# Nanobody substitutions against a DUF2007 domain-containing protein

The target is a DUF2007 domain-containing protein from Bacteroidota, and the sequence used may represent a single domain.

Target sequence: MHKDWIKIMSISNQFKAEIIKGMLEENNIKVVLINKKDSAYGFGEVEIYVNEGHVLKALNLIKTNEIE

Starting nanobody (VHH): QVQLQQSGGGLVQAGGSLRLSCAASGRTSSIYAMGWFRQAPGKEREFVGGIRWKSGRATYADSVRGRFTISRDDAKATVYLQMNSLKPEDTAVYYCATLDKSFSVSGPGDDIIWGQGTQVTVSS

In silico complex, binder last:
């Protein structure tokens, strides 16, 4: 259950996180975003999670699309 | 460099529709993605939706899914936001944004270019 979901990266910018999520979902990878930003002060990051069976595929797609 | 010029917006009755446009100029071949955000008075700017330029596939915030559609015209370097079934809670200043192909995934977001904003007001 919880150990089926792996954080593959953290991003400080929500636009970038949403775009990466969309790209991964287009490639049939289910994605969960967890927004850890403090709404009052804007500190923190958006965390990107995928199922553990998709981690390598997700990271490769990010690299192949020249997202760093 | 990329510059963004927004157009559209205005006052519309609840249940109505509106189409926003955001035209990019300059080095538009470097565009990786474009998107839409909105900010209501006293609230944080929130993601509305985005579109990856190469694939043309859009993604949406849950609050607008099924009502808003993002599309693009590659030849005009323009992204559109078609807003249907508008509600008073959709009232906000809408911003388009562009993400360059060279953006840093871990960077603070200062590599994002924002449009000037356009007001959308939905009356009950």
């Amino acid at each position: 259950m919880h150990k089926d979901w792996i954080k593959i990266m953290s991003i400080s910018n929500q636009f970038k996180a949403e775009i990466i999520k969309g790209m991964l979902e287009e490639n049939n990878i289910k994605v969960v975003l967890i927004n850890k930003k403090d709404s009052a002060y804007g500190f923190g990051e958006v965390e990107i999670y995928v199922n553990e069976g998709h981690v390598l595929k997700a990271l490769n797609l990010i690299k192949t699309n020249e997202i760093e | 460099q990329v510059q963004l010029q927004q157009s559209g917006g205005g006052l519309v009755q609840a249940g109505g529709s509106l189409r926003l446009s955001c035209a990019a100029s300059g080095r538009t071949s470097s565009i990786y993605a474009m998107g839409w955000f909105r900010q209501a008075p006293g609230k944080e700017r929130e993601f509305v939706g985005g579109i990856r330029w190469k694939s043309g596939r859009a993604t949406y915030a849950d609050s607008v899914r099924g009502r808003f559609t993002i599309s693009r015209d590659d030849a005009k370097a323009t992204v559109y936001l078609q807003m249907n079934s508008l509600k008073p809670e959709d009232t906000a200043v809408y911003y388009c944004a562009t993400l360059d192909k060279s953006f840093s995934v871990s960077g603070p977001g200062d590599d994002i270019i924002w449009g000037q904003g356009t007001q959308v007001t939905v009356s009950s």

The site centers on a helical stretch of the target from Gln14 to Glu26, where hydrophobic Phe15, Ile19 and Met23 lie among charged residues. Around it are strand residues Met9 and Ile11, helical Asn65, and loop residues Asn13, Ser39, Ile67 and Glu68. Numbering is sequential along each chain and follows no antibody scheme.

All structures and binding changes described here are computed, and none has been confirmed by measurement. Each candidate is made from the running best, initially the starting nanobody, and compared with it.

## CDR3 and the edge of CDR2

The first candidate has alanine in place of Gly109, a CDR3 residue that grazes target Asn13 and Lys16. The modeled complex suggests essentially unchanged binding, and the running best stands. Ala109 brushes only Asn13. Elsewhere, the binder gains contacts with target Gly22 and Asn13 and loses some with Ile19, Ile20 and Ile67. The methyl group seems tolerated without adding anything.

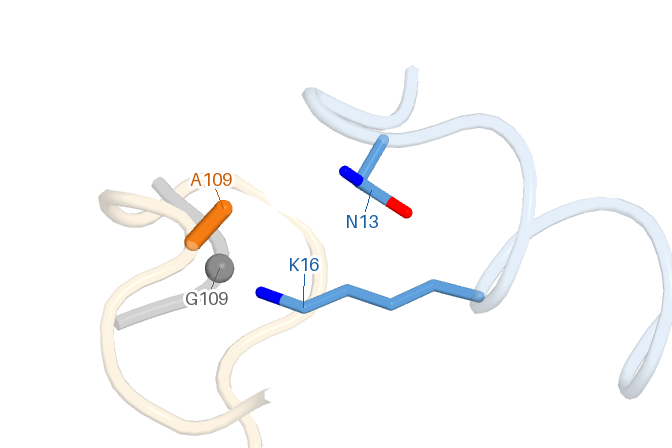
Alanine in place of binder Gly109 near Asn13 and Lys16, with the old residue gray, the new one orange and target residues blue. Dashes in these pictures mark polar contacts in a single prediction; the text goes by what most predictions agree on, which may be fewer bonds.

The same position next takes leucine in place of Gly109. Our computational screen predicts weaker binding, so glycine stays. The complex cannot be modeled reliably, which leaves the new contacts unknown. A bulky hydrocarbon may be a poor match for the polar side chains of target Asn13 and Lys16.

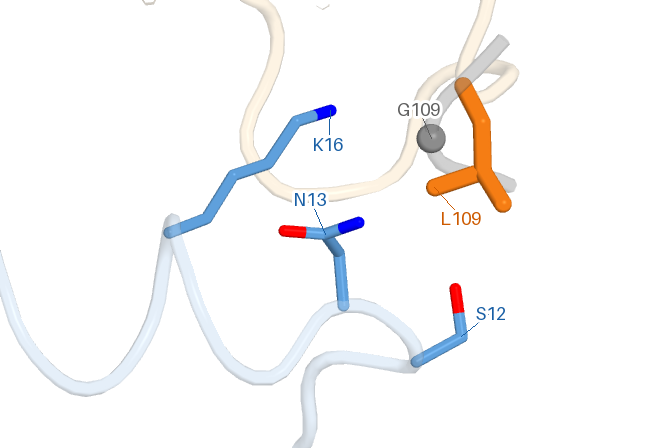
Leucine in place of binder Gly109, with target Ser12, Asn13 and Lys16.

In CDR2, valine goes in place of Ile51, which only skims target Ile19. Computed binding is about the same, and the substitution is not kept. Val51 makes no consistent target contact, and binder Val105 loses touch with target Ile20. Position 51 is probably too peripheral for one carbon to matter.

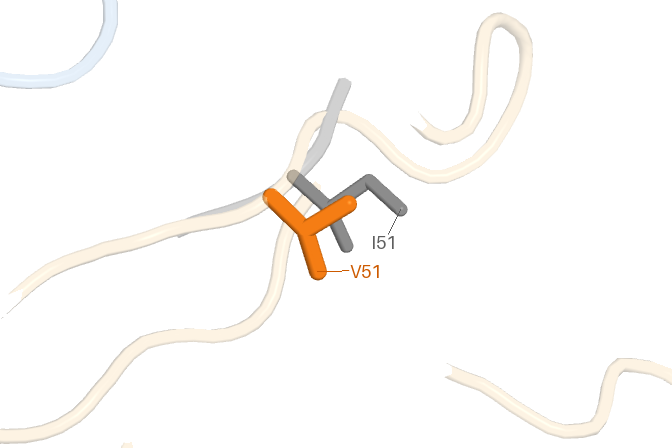
Valine in place of binder Ile51, with no target residue close enough to draw.

At the base of CDR3, methionine is tried in place of Ala97, whose methyl group rests against target Phe15. This binder is predicted to underperform the running best and is set aside. No dependable binding geometry emerges. Phe15 is already surrounded by binder Phe37, Leu99 and Ile112, so a longer side chain may find no room.

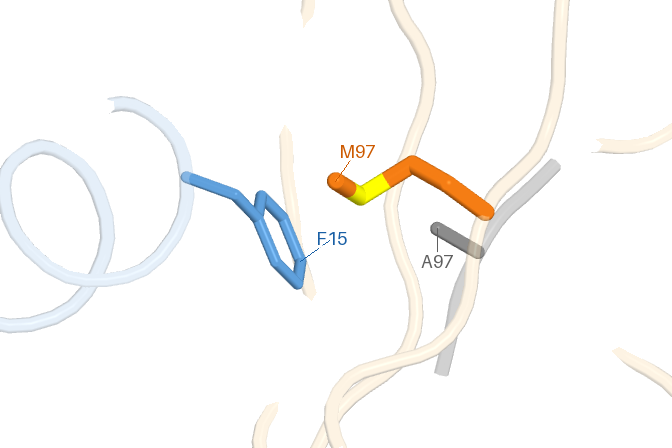
Methionine in place of binder Ala97, with target Phe15.

Another CDR3 candidate carries serine in place of Gly107, which forms a backbone hydrogen bond with target Ser12. Predicted affinity is at parity, leaving the running best as it is. Ser107 keeps that bond and adds a backbone hydrogen bond involving target Lys16, while binder Val105 loses contact with target Ile20. These changes may offset each other.

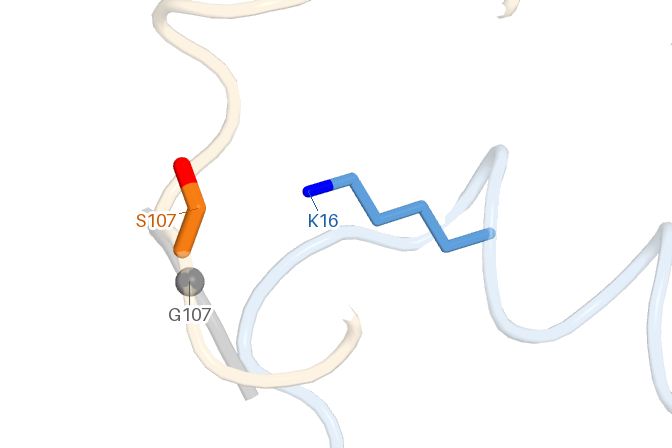
Serine in place of binder Gly107, with target Lys16.

## The CDR2 and CDR3 flanks

CDR2 next receives phenylalanine in place of Arg57, which lies against target Glu26 without forming a salt bridge. With this substitution installed, the nanobody is expected to be a superior binder, and it becomes the running best. Phe57 covers target Gly22, Glu25 and Glu26, although binder Arg52 loses contact with target Ile19. Glycine leaves an open patch on a helix, and a flat ring can plausibly cover both that patch and the aliphatic stems of the neighboring glutamates.

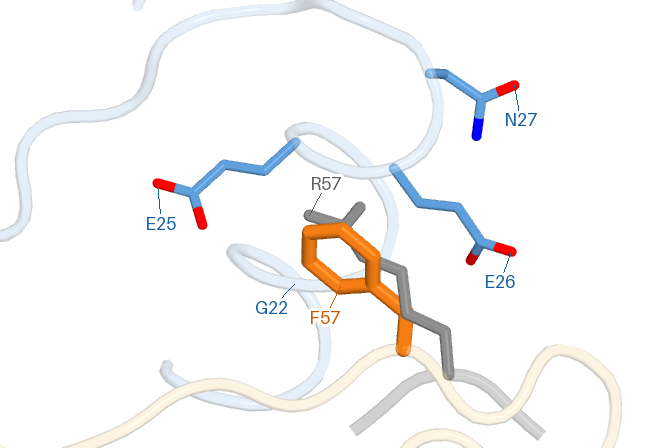
Phenylalanine in place of binder Arg57, with target Gly22, Glu25, Glu26 and Asn27.

One candidate combines threonine in place of Phe57 with isoleucine in place of Leu99. The ring covers target Gly22, Glu25 and Glu26, while the CDR3 leucine touches Phe15, Lys16 and Ile19. The model suggests that the pair loosens binding greatly, and neither is retained. Neither new residue can be placed with confidence. Losing the ring could be costly, as could branching near the backbone at position 99, but their effects cannot be separated.

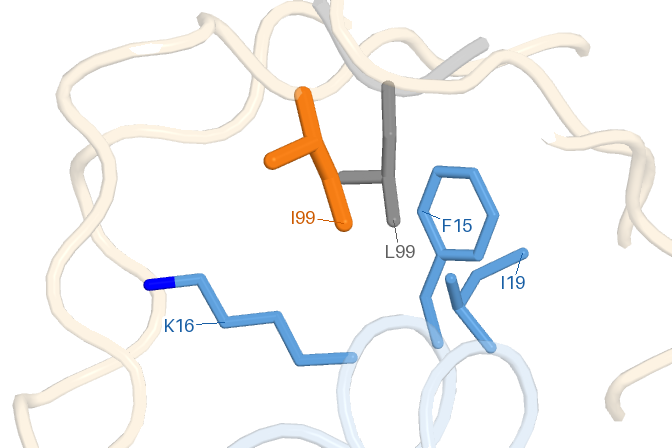
Isoleucine in place of binder Leu99, with target Phe15, Lys16 and Ile19.

Alanine is then tested in place of Pro108, a CDR3 residue in light contact with target Ser12 and Asn13. The screen predicts no appreciable change, so proline remains. Ala108 grazes only Ser12. Binder Arg52 and Ile112 gain contacts, while Tyr32, Ser55 and Phe57 lose some. The rigidity of proline appears dispensable here.

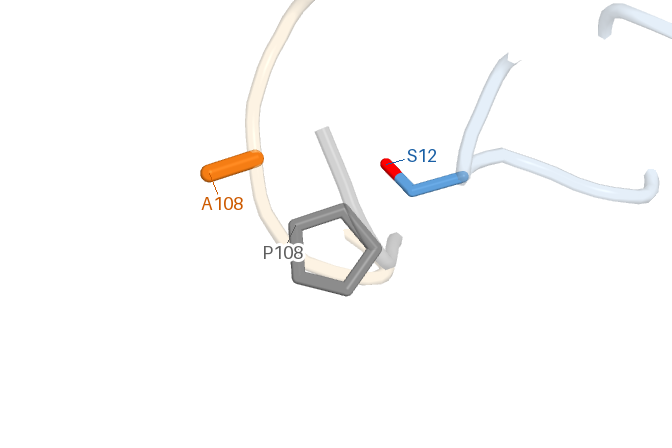
Alanine in place of binder Pro108 near target Ser12, with the old binder laid onto the new pose.

CDR3 next takes aspartate in place of Gly109 together with valine in place of Ile112. The glycine lightly touches target Asn13, and the isoleucine rests against Phe15. Computed binding is tighter, and both substitutions enter the running best. Asp109 lies against Asn13 and hydrogen-bonds to it, while Val112 preserves the Phe15 contact. A carboxylate suits this polar spot near target Lys16, but neither substitution is tested alone, so the credit belongs to the pair.

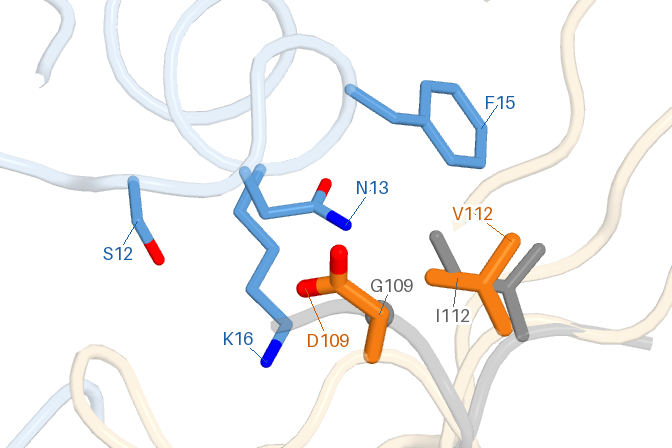
Aspartate in place of binder Gly109 and valine in place of Ile112, with target Ser12, Asn13, Phe15 and Lys16.

Two charged residues change together, with leucine in place of Arg52 and tyrosine in place of Asp111. The CDR2 arginine touches target Met23 and forms a salt bridge with Glu26, while the CDR3 aspartate pairs with target Lys16. This binder is predicted to fall far below the running best and is dropped. Leu52 still touches Met23, but Tyr111 has no persistent target contact. Both salt bridges are gone, and this candidate alone cannot show which substitution is responsible.

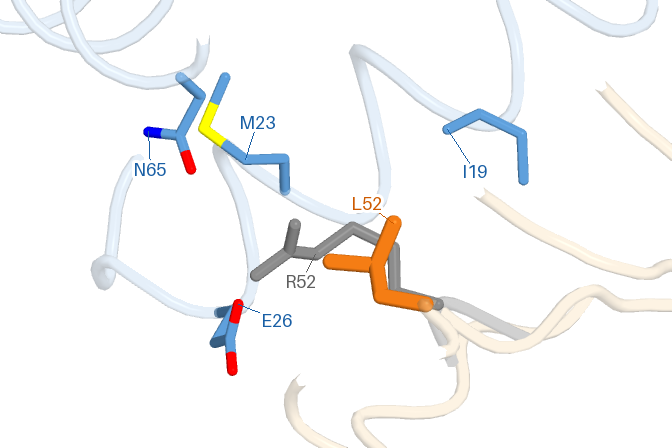
Leucine in place of binder Arg52, with target Ile19, Met23, Glu26 and Asn65.

## Around target Phe15 and Ile19

Position 97 is revisited with phenylalanine in place of Ala97, the small residue against target Phe15. Predicted affinity shows a large loss, and alanine is kept. The model finds no reliable arrangement of the complex. Two aromatic rings can pair favorably, but this result and the methionine result both suggest a space that accepts only a small side chain.

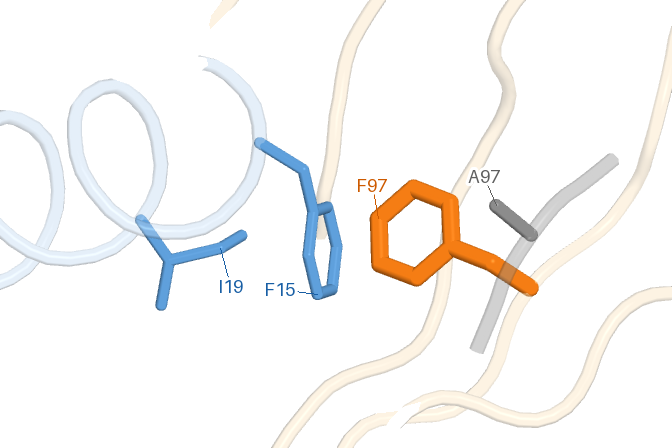
Phenylalanine in place of binder Ala97, with target Phe15 and Ile19.

In CDR1, isoleucine goes in place of Met34, which makes only glancing contact with target Phe15. The resulting nanobody is expected to be an inferior binder and is not carried forward. Ile34 touches Phe15 just as lightly, so the contacts do not explain the result. This position usually points into the nanobody core, where a change of shape could disturb the loop.

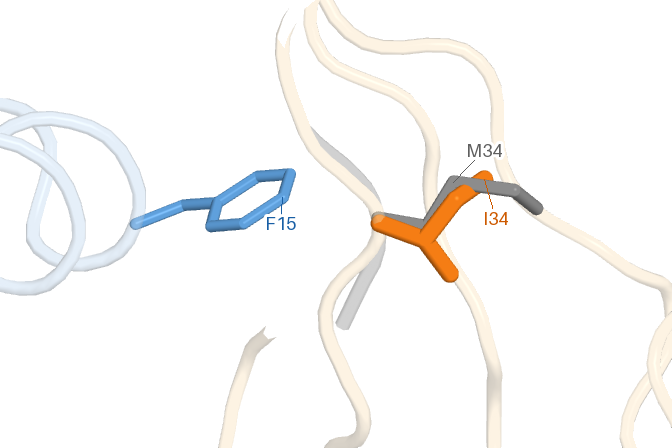
Isoleucine in place of binder Met34, with target Phe15.

The next candidate has tyrosine in place of Arg52, the residue that touches target Met23 and pairs with Glu26. The modeled complex suggests much looser binding, and the running best is unchanged. Tyr52 contacts target Ile19, Gly22 and Met23 and hydrogen-bonds to the backbone of Ile19 and Met23, and binder Phe47 reaches target Phe15. However, binder Ser55 loses its hydrogen bond to Glu26, and Phe57 leaves Gly22 and Glu25. The rigid ring probably makes its own contacts by displacing its CDR2 neighbors.

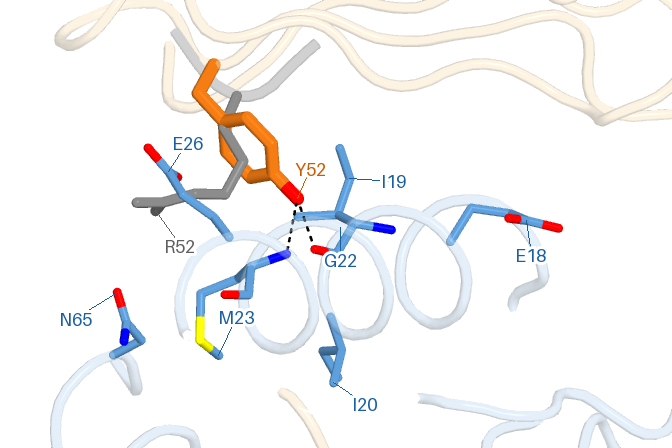
Tyrosine in place of binder Arg52, with target residues including Ile19, Gly22, Met23 and Glu26.

CDR1 then receives proline in place of Ala33, which sits against target Ile19. The screen predicts greatly weakened binding, so alanine stays. No trustworthy model of the complex results. Proline restricts the backbone and removes an amide hydrogen, either of which could distort the surface that meets Ile19.

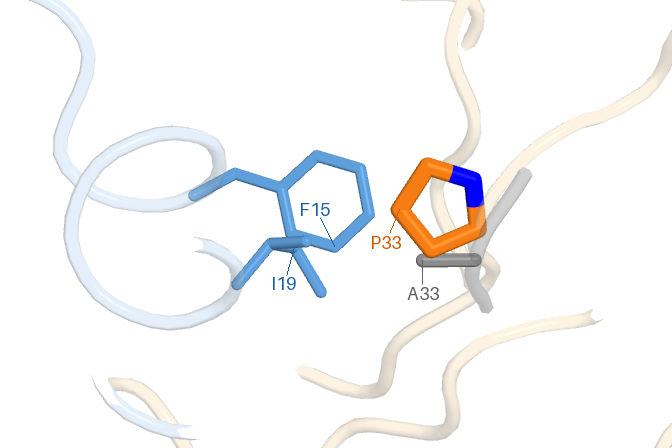
Proline in place of binder Ala33, with target Phe15 and Ile19.

## CDR2 and CDR1 against the target helices

Glycine is tried in place of Phe57, the ring spanning target Gly22, Glu25 and Glu26. Computed binding is weaker, and phenylalanine is retained. Gly57 only brushes Glu26, and binder Ser55 loses its hydrogen bond to that residue. This supports the inference that the ring supplies useful surface coverage and may also steady the loop.

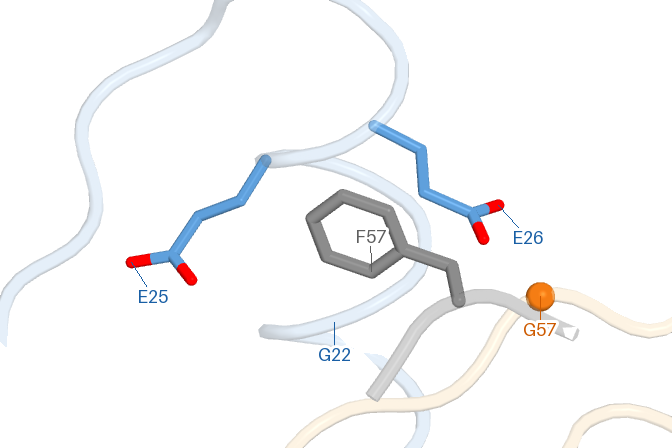
Glycine in place of binder Phe57, with target Gly22, Glu25 and Glu26.

Leucine in place of Arg52 now appears alone, again replacing the residue that touches target Met23 and pairs with Glu26. This binder is predicted to outperform the running best and succeeds it. Leu52 lies against both Met23 and Glu26. The salt bridge thus seems dispensable, perhaps because leucine complements methionine without the cost of desolvating a charge or the bulk of tyrosine. The result also points to tyrosine in place of Asp111 as the likely liability in the earlier pair.

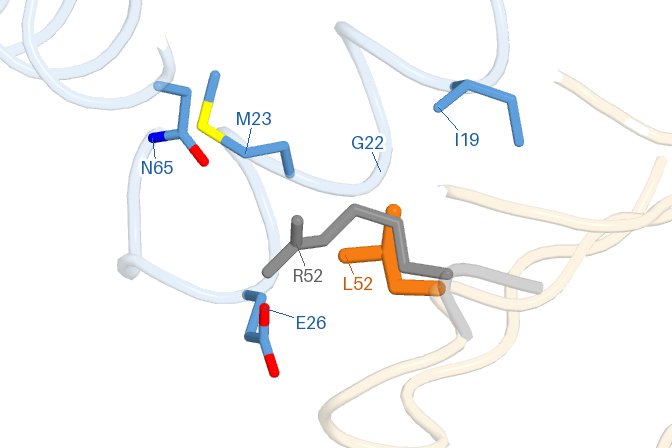
Leucine in place of binder Arg52, with target Ile19, Gly22, Met23, Glu26 and Asn65.

In CDR1, phenylalanine goes in place of Tyr32, which in the running best touches target Ile19 and hydrogen-bonds to target Asn65. Predicted affinity falls, and tyrosine remains. Phe32 contacts both residues but lacks the hydroxyl for that bond. A salt bridge that binder Asp109 has by now formed with target Lys16 also disappears. The hydroxyl may help hold the whole binder in register.

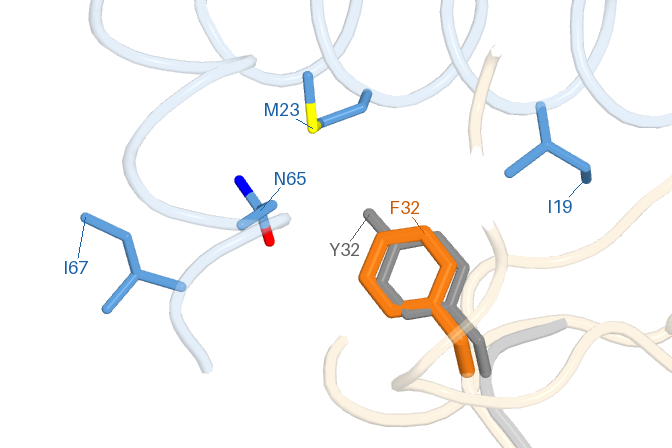
Phenylalanine in place of binder Tyr32, with target Ile19, Met23, Asn65 and Ile67.

CDR2 also takes asparagine in place of Thr59, which rests against target Gly22. With it installed, the nanobody is expected to bind more tightly, and it becomes the running best. Asn59 keeps the Gly22 contact and hydrogen-bonds to the backbone of target Glu18. Binder Arg65 also no longer lies close to the like-charged target Lys21. Both the new bond and the reduced repulsion may contribute.

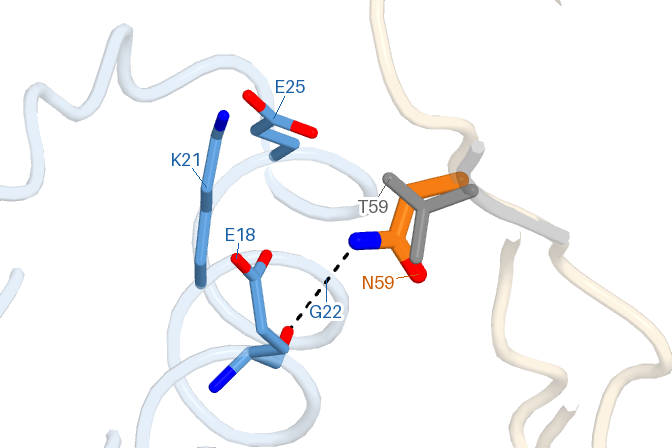
Asparagine in place of binder Thr59, with target Glu18, Lys21, Gly22 and Glu25.

## The whole interface

The best design overall carries Leu52, Phe57, Asn59, Asp109 and Val112. It is predicted to bind far better than the starting nanobody, and its interface is modeled with confidence.

Final sequence: QVQLQQSGGGLVQAGGSLRLSCAASGRTSSIYAMGWFRQAPGKEREFVGGILWKSGFANYADSVRGRFTISRDDAKATVYLQMNSLKPEDTAVYYCATLDKSFSVSGPDDDVIWGQGTQVTVSS

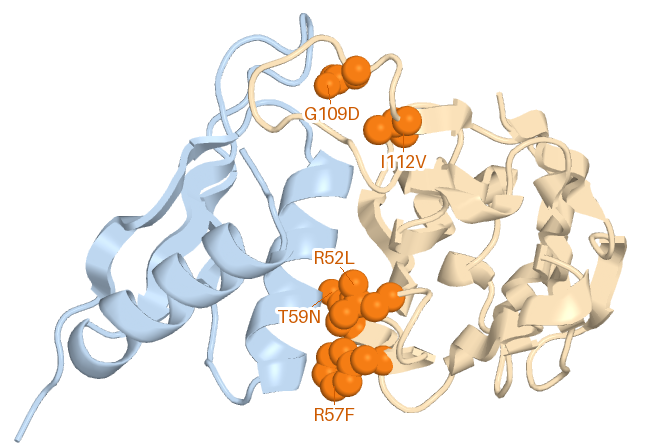
The final complex, with the target pale blue, the binder pale orange and side chains that differ from the start shown as orange spheres.

The predictions favor a close hydrophobic fit around target Phe15 and Ile19, supplied by binder Tyr32, Ala33, Phe37, Ala97, Leu99 and Val112. Position 97 does best small, and position 32 with its hydroxyl directed at target Asn65. Further along the helix, they favor an aliphatic residue at 52 against target Met23, an aromatic ring at 57 over Gly22, and an amide at 59 that reaches the Glu18 backbone. Binder Ser55 provides a hydrogen bond to target Glu26.

On the other flank, the favored design presents Asp109 and Asp111 to target Lys16, with Asp109 also bonding to Asn13. Binder Phe103 and Val105, never varied, cover the hydrophobic patch of target Met9, Ile11, Ile20 and Ile67. The small changes tried at binder positions 51, 107 and 108 make little predicted difference.

The predictions disfavor bulk at binder position 97, proline at 33, isoleucine at 34, tyrosine at 52, leucine at 109, removal of the ring at 57 and, probably, replacement of the acid at 111.